The target was 2-amino-4-hydroxy-6-hydroxymethyldihydropteridine pyrophosphokinase from Bacteroidota.

Target sequence: MARVFLLLGGNQGDRLKTLSRAKEEITQRIGELKRESSVYETAPWGFEGDAFFLNQLLVVETEMGAEAVLEAALDIENNLGRRRAEQHWAGRSMDIDILLYDNLIVDKKNLSIPHPRLHLRRFALEPLNEIAGDLEHPVLGKTMSTLLLECKDKLTVTALVDK

Starting nanobody, numbered sequentially rather than by an antibody scheme: EVQLVESGGGLVKPGGSLRLSCAASGFTYNTLFMAWFRQAPGKEREFVSKIFLDGTINYADSVKGRFTISRDNAKNSLYLQMNSLRAEDTAVYYCARTEESEDGYEIIWGQGTLVTVSS

Folding the sequences together gives this model.
Amino acid sequence: MARVFLLLGGNQGDRLKTLSRAKEEITQRIGELKRESSVYETAPWGFEGDAFFLNQLLVVETEMGAEAVLEAALDIENNLGRRRAEQHWAGRSMDIDILLYDNLIVDKKNLSIPHPRLHLRRFALEPLNEIAGDLEHPVLGKTMSTLLLECKDKLTVTALVDK
Amino acid sequence: EVQLVESGGGLVKPGGSLRLSCAASGFTYNTLFMAWFRQAPGKEREFVSKIFLDGTINYADSVKGRFTISRDNAKNSLYLQMNSLRAEDTAVYYCARTEESEDGYEIIWGQGTLVTVSS
Repeated sequence: MARVFLLLGGNQGDRLKTLSRAKEEITQRIGELKRESSVYETAPWGFEGDAFFLNQLLVVETEMGAEAVLEAALDIENNLGRRRAEQHWAGRSMDIDILLYDNLIVDKKNLSIPHPRLHLRRFALEPLNEIAGDLEHPVLGKTMSTLLLECKDKLTVTALVDK
Repeated sequence: EVQLVESGGGLVKPGGSLRLSCAASGFTYNTLFMAWFRQAPGKEREFVSKIFLDGTINYADSVKGRFTISRDNAKNSLYLQMNSLRAEDTAVYYCARTEESEDGYEIIWGQGTLVTVSS
């Protein structure tokens, strides 16, 4: 069994509903959901007319290898995107990124794990810090909390508060 | 173009020592750190040790106290002194250089050098 960190993101339509559907598909097709972060909202400065981007981090336990997880994630994205492409306005529907897969280091043309930009993106580091702040990045050798403190991304990222 | 060439691997008895070397060629303006990784037969590549630009050093728990990483900036070289070798240290050892890029980081891998620890 492997522990995989999946970052969900979308800025089109009913984003909370789309996140929920993606989570259901992931649980059915990839593996058991072990942890989930708050949903985070990122302001889309410089991108007119769209809603704020929403992100959520999932930790999933799976028997699938990293490439099989990527294939399933791409298929889930495609299914959700097909439904959105029937609208007048086709934008980004749902992205599912593999941030981490245990302590594996994969450096292939179509797959890089850890995600090579996760440390540059506050919308990835905030949920990582929430649920795995003490986790060390396998390549950079720093904890997620340290990477967040050092992150130069100035975009505002805010956890959505339910209570 | 940056290339990394490892040397110093070989056959050694348990309890023995080896020193691995990694020679880098080409200019390395944006290096974050250099590192050693290893891959045992049938296993995934795993971290062994790294040294950051500022001199900070990390070791995997399995090698701490037995392995020592060092570098010679004038020769653009990285070293791994391996003492008290065990059968489980048998692996192909890879030198790696991690460079900062606009797309995050890039890892440049060497070809690897085989270390066999056997009676």

Every structure and binding outcome described here was computed, not measured in an experiment.

## Variant 1: G104N and I107H

In the binder's CDR3, Gly104 grazed target Pro116, His119 and Leu120, while Ile107 packed against target Val139. The predicted effect of G104N with I107H was impaired binding, so the starting design remained the parent. The variant had no reliable bound pose, and the loss could not be assigned to either mutation.

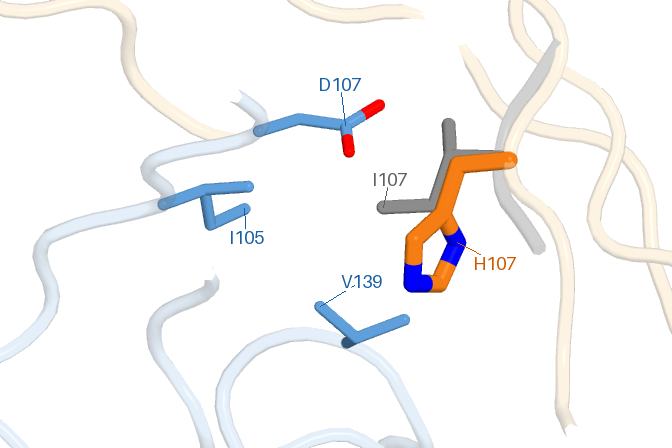
I107H laid onto the parent's pose, with the old side chain in gray, the new one in orange, and target Ile105, Asp107 and Val139 in blue. Each close-up shows one of several predicted models, with close polar atoms joined by dashes; the description keeps to bonds found in a majority of the models.

## Variant 2: S101T and D103I

Binder Ser101 had no lasting contact with the target, and its CDR3 neighbor Asp103 only brushed target Pro116, Arg117 and Leu120. With S101T and D103I, predicted affinity worsened. The new contacts were uncertain. Replacing a charge with a hydrophobic group at the interface edge may have been unfavorable, but D103I was not tested alone.

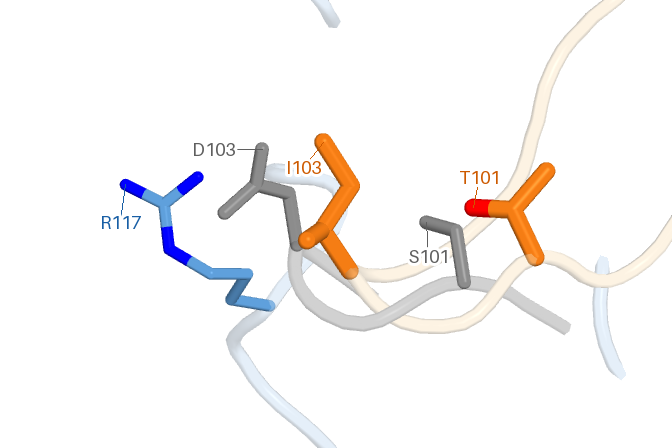
S101T and D103I, shown with target Arg117.

## Variant 3: I107L

I107L replaced the CDR3 isoleucine that rested on target Val139. Next to the parent, this variant was predicted to bind worse. It could not be placed on the target with confidence. Leucine has the same size and similar hydrophobicity, so isoleucine's particular shape, branched next to the backbone, probably mattered.

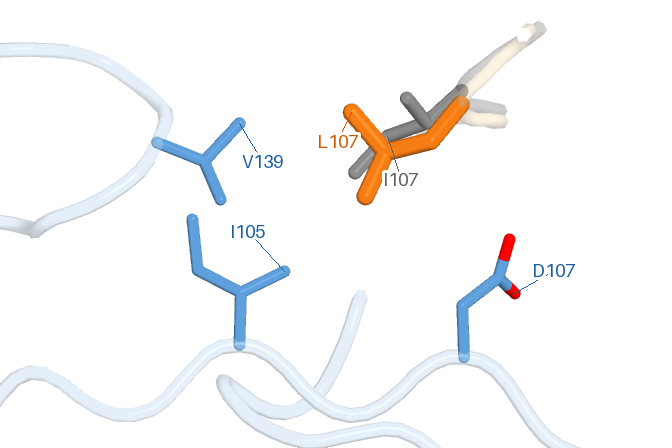
I107L, shown with target Ile105, Asp107 and Val139.

## Variant 4: F52W and E100I

Phe52 in CDR2 just reached target Leu140, and Glu100 in CDR3 had no consistent target contact. The computed verdict on F52W with E100I was improved binding, and this variant became the parent.

Binder Trp52 packed against target Leu140 and Gly141, while binder Ile100 lightly touched target His119 and Leu140. The larger ring plausibly covered more of this loop, and isoleucine may have suited the nearby leucine better than a carboxylate did. Both mutations were carried forward, with their separate contributions unknown.

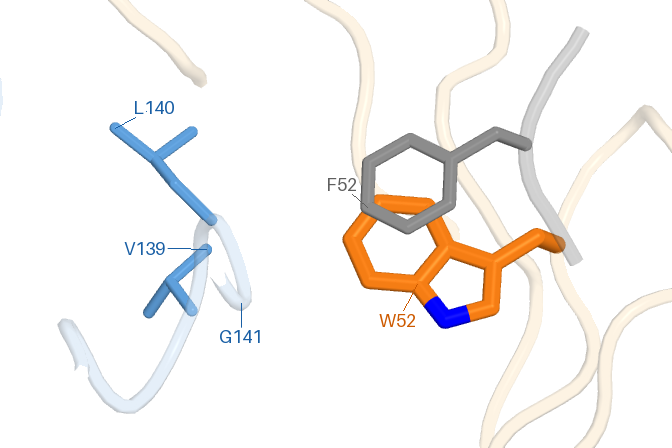
F52W, shown with target Val139, Leu140 and Gly141.

## Variant 5: Y105L

Tyr105 in CDR3 hydrogen-bonded to the backbone of target Pro114 and lay against target Pro116, His137 and Val139. The Y105L variant was expected to bind far less avidly than the parent. No dependable pose emerged. Leucine lacks both the hydroxyl and the broad, flat ring, so hydrophobicity alone appeared insufficient here.

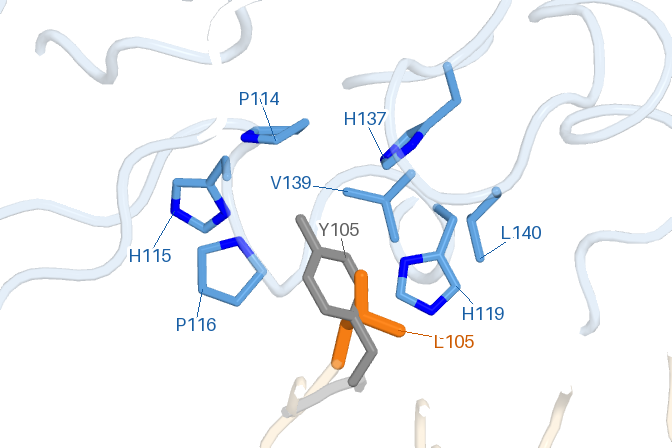
Y105L, shown with target residues including Pro114, Pro116, His137 and Val139.

## Variant 6: I100L and I107V

Binder Ile100 skimmed target His119 and Leu140, and in this parent binder Ile107 leaned on target Asp107. The modelled effect of I100L with I107V was a large impairment of binding. The bound arrangement was unresolved. Both mutations kept an aliphatic side chain, which suggested sensitivity to shape or size at one or both positions.

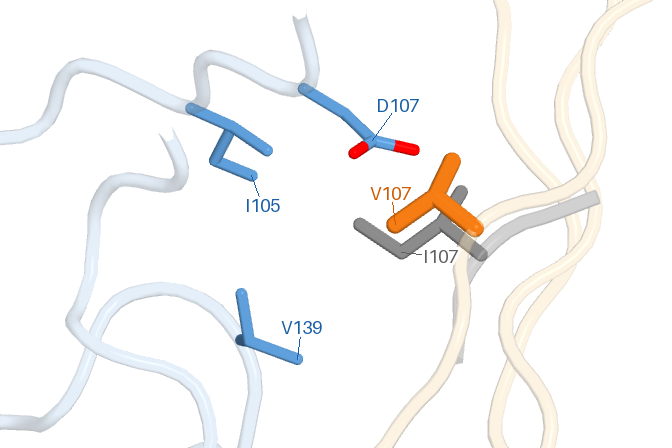
I107V, shown with target Ile105, Asp107 and Val139.

## Variant 7: Y105W

Y105W replaced the binder tyrosine that bonded to the backbone of target Pro114 and contacted target Pro116, His137 and Val139. Predicted affinity was roughly maintained, and the parent kept its tyrosine.

Binder Trp105 packed against target Ile113, Pro114, Pro116 and Val139, and its backbone hydrogen-bonded to that of target Pro116. The broad ring and new backbone bond may have offset the lost bond to target Pro114.

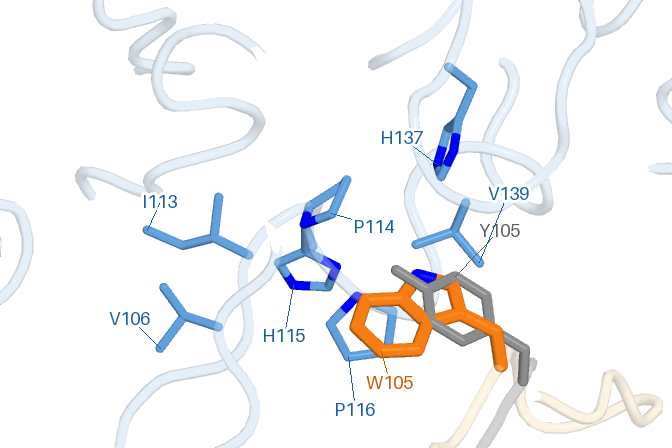
Y105W, shown with target residues including Ile113, Pro114, Pro116 and Val139.

## Variant 8: E102F

Glu102 in CDR3 made only glancing contact with target Leu120. Compared with the parent, the E102F variant was predicted to bind far worse. It gave no trustworthy pose, and the glutamate's slight contact did not explain so large a loss.

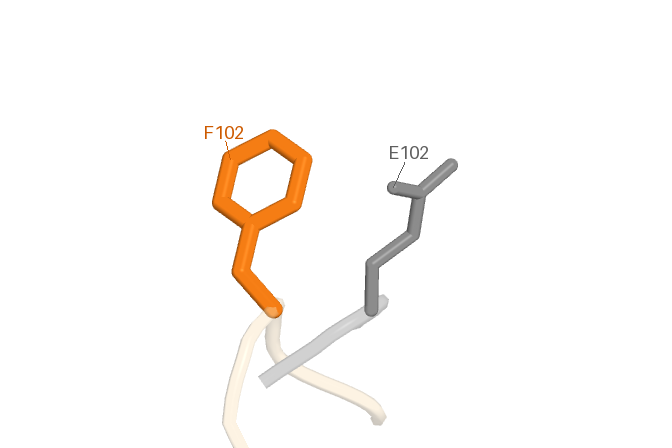
E102F, with no target residue close enough to be drawn.

## Variant 9: Y105S

Y105S put a small polar residue in place of binder Tyr105, which bonded to the backbone of target Pro114 and sat against target Pro116, His137 and Val139. The computed verdict was greatly reduced binding. No clear pose was found. Serine retains a hydroxyl, but it was probably too short to reach the same partner and offered no ring for packing.

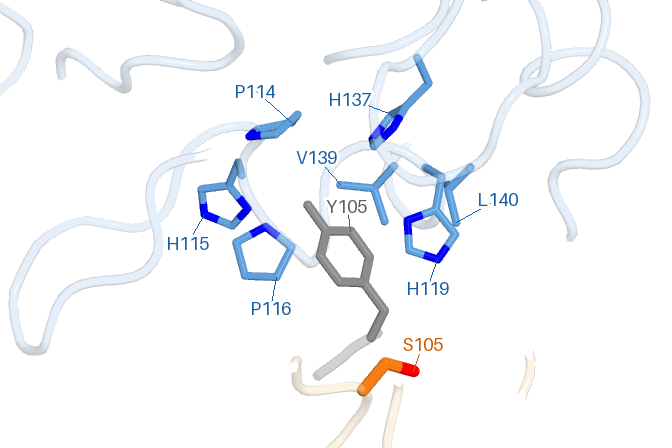
Y105S laid onto the parent's pose, with target residues including Pro114, Pro116, His137 and Val139.

## Variant 10: D103S and Y105R

In this parent, the backbone of binder Asp103 hydrogen-bonded to target Arg117, while binder Tyr105 bridged target Pro114, Pro116, His137 and Val139. The variant carrying D103S and Y105R was expected to bind much less avidly than the parent. Its contacts could not be established. A flexible, charged arginine seemed a poor substitute for an aromatic ring, although D103S may also have contributed.

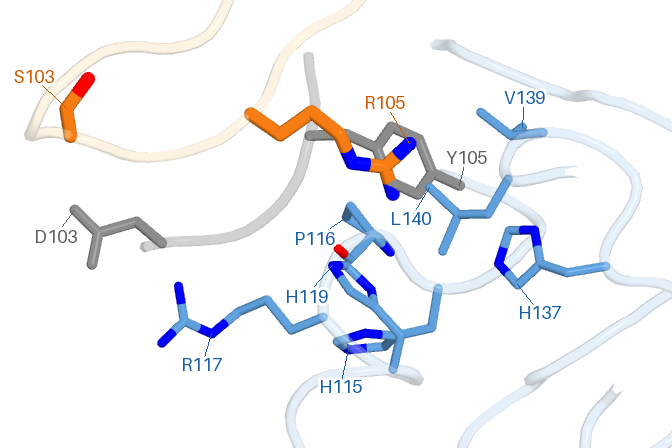
D103S and Y105R laid onto the parent's pose, with target residues including Pro116, Arg117, His137 and Val139.

## Variant 11: E102Y

Binder Glu102 lay just within reach of target Leu120. The predicted effect of E102Y was severely impaired binding. As with phenylalanine, no reliable pose resulted, so adding a hydroxyl to the ring offered no rescue. The position may have needed its charge or disfavored aromatic bulk, but the contacts did not show which.

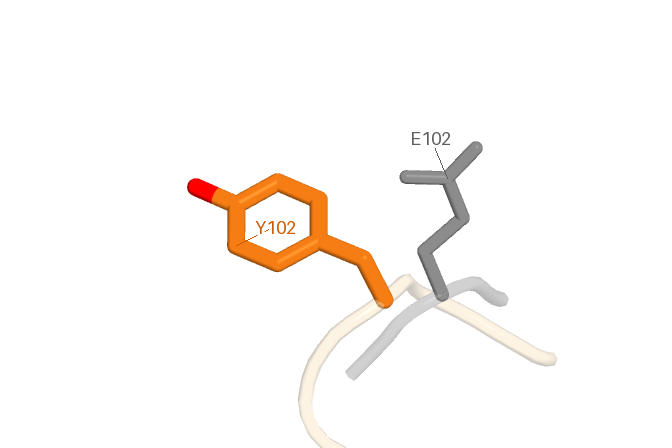
E102Y, with no target residue near enough to appear.

## Variant 12: W52V and D103S

Binder Trp52 covered target Leu140 and Gly141, and binder Asp103 bonded through its backbone to target Arg117. With W52V and D103S, computed affinity worsened sharply. The variant's placement was uncertain. Valine probably could not span the surface that tryptophan had covered, but D103S was never tested alone and may have altered the CDR3 loop.

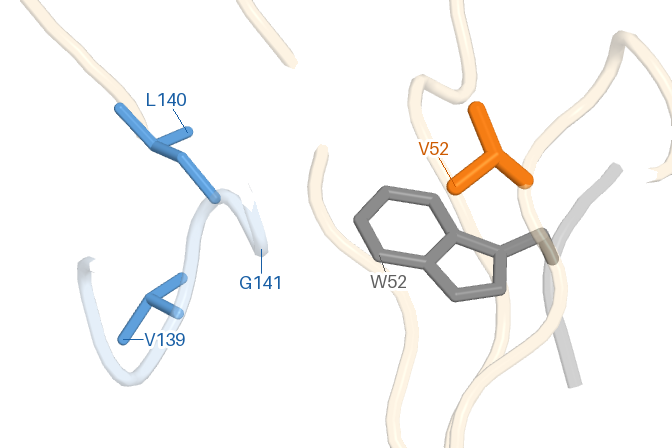
W52V, shown with target Val139, Leu140 and Gly141.

## Variant 13: T31F and N58Y

Neither Thr31 in CDR1 nor Asn58 in CDR2 was in regular contact with the target. Next to the parent, the variant with T31F and N58Y was predicted to bind worse. It lacked a convincing pose, and the parent's contacts offered no explanation.

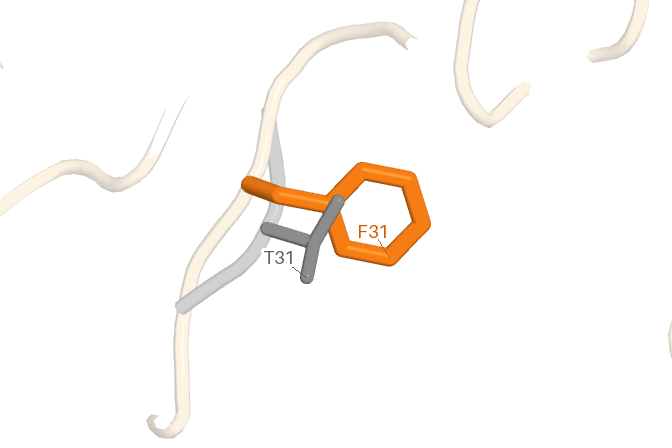
T31F, with no target residue within drawing range.

## Variant 14: F33Y

Phe33 in CDR1 packed against target Val139. The computed verdict on F33Y was greatly improved binding, and this variant became the parent.

Binder Tyr33 hydrogen-bonded to the backbone of target Val139. Elsewhere, binder Tyr105 gained a backbone-to-backbone hydrogen bond with target Pro116, while binder Trp52 lost its packing against target Leu140. The mutation added only a hydroxyl, which probably let a ring already beside the loop engage its polar backbone. A small resettling of the interface may have added to the gain.

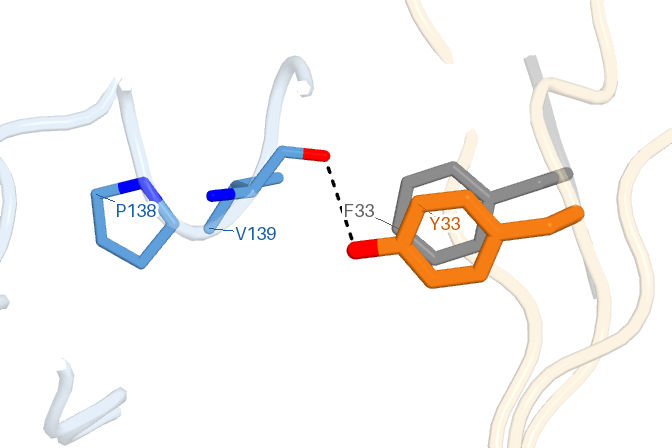
F33Y, shown with target Pro138 and Val139.

## Variant 15: Y33F and K50L

Binder Tyr33 bonded to the backbone of target Val139. Lys50 in CDR2 had done so in the starting design, but by now only brushed target Pro138 and Val139. The variant with Y33F and K50L was expected to bind far less avidly than the parent. No firm pose was obtained. Removing the tyrosine hydroxyl could by itself have explained the loss, leaving the effect of K50L unknown.

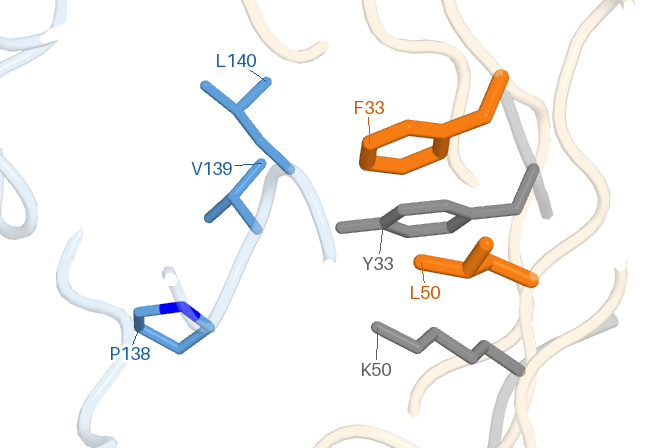
Y33F and K50L, shown with target Pro138, Val139 and Leu140.

## Variant 16: T98D and G104E

In CDR3, Thr98 grazed target Val139, and Gly104 lightly touched target Pro116, Arg117, His119 and Leu120. The modelled effect of T98D with G104E was a large impairment of binding. The new contacts were unresolved. Both variants that replaced binder Gly104 lost ground, perhaps because a side chain crowded the target or restricted the loop. Each carried a second mutation, however, and here a charge beside target Val139 could also have been costly.

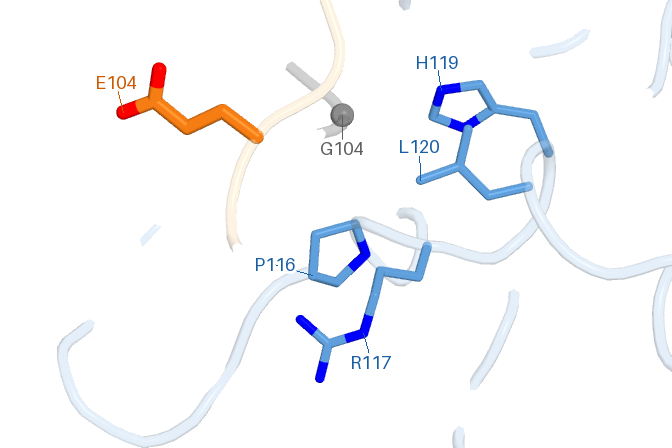
G104E, shown with target Pro116, Arg117, His119 and Leu120.

## Variant 17: L32I and I100Y

Leu32 in CDR1 made marginal contact with target Leu140, as did Ile100 in CDR3 with target His119 and Leu140. With L32I and I100Y, predicted affinity worsened greatly.

Binder Ile32 skimmed target Val139 and Leu140, and binder Tyr100 just reached the latter. Binder Trp52 regained packing on target Leu140. Binder Tyr105 picked up target His119, but lost its packing on target Leu140 and its backbone bond to target Pro116. That rearrangement may have cost more than the new packing supplied, though neither mutation could be singled out.

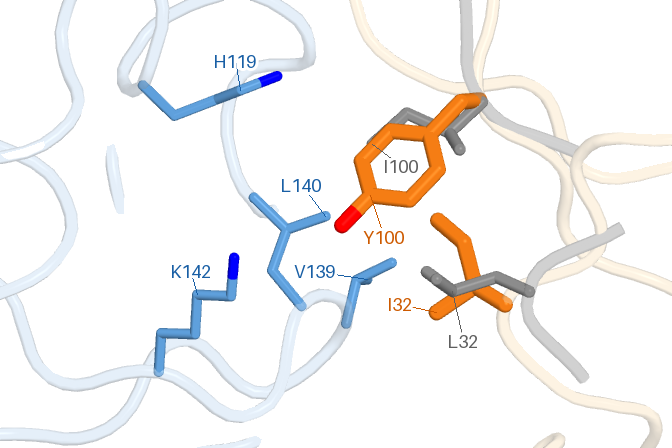
L32I and I100Y, shown with target His119, Val139, Leu140 and Lys142.

## The final design and what the predictions favored

Variant 14, carrying F33Y, F52W and E100I, was the best overall. It was predicted to bind far better than the starting design, with moderate confidence in the modelled interface.

Final sequence: EVQLVESGGGLVKPGGSLRLSCAASGFTYNTLYMAWFRQAPGKEREFVSKIWLDGTINYADSVKGRFTISRDNAKNSLYLQMNSLRAEDTAVYYCARTEISEDGYEIIWGQGTLVTVSS

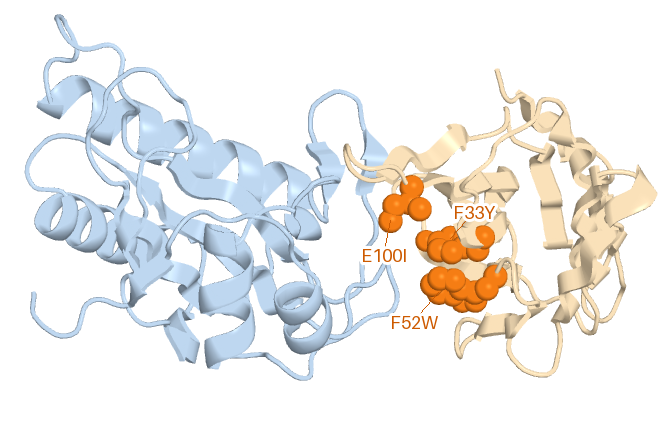
The final complex, with the target in pale blue, the binder in pale orange, and the side chains changed by F33Y, F52W and E100I as orange spheres.

The predictions favored aromatic residues that also hydrogen-bonded to the backbone of the target's loops. Binder position 33 did much better with tyrosine, bonded to target Val139, than with phenylalanine. Binder position 105 called for a large ring, either tyrosine or tryptophan. In the final design, Tyr105 bonded to target Pro114 and Pro116 and packed against target Pro116, His137, Val139 and Leu140.

The binder's framework supplied further contacts that were never varied: Phe37 with target Ile105, Glu44 with target Leu104, and Trp109 hydrogen-bonded to target Asp107. Binder Trp52 and Ile100 were favored as a pair, though neither was among the final design's main contacts.

On the binder, the predictions argued against leucine or serine at 105, phenylalanine or tyrosine in place of Glu102, and even a conservative leucine in place of Ile107. On the weaker evidence of paired mutations, they also favored keeping Ile100, Asp103 and Gly104. Light contact with the target did not make a CDR3 position safe to change.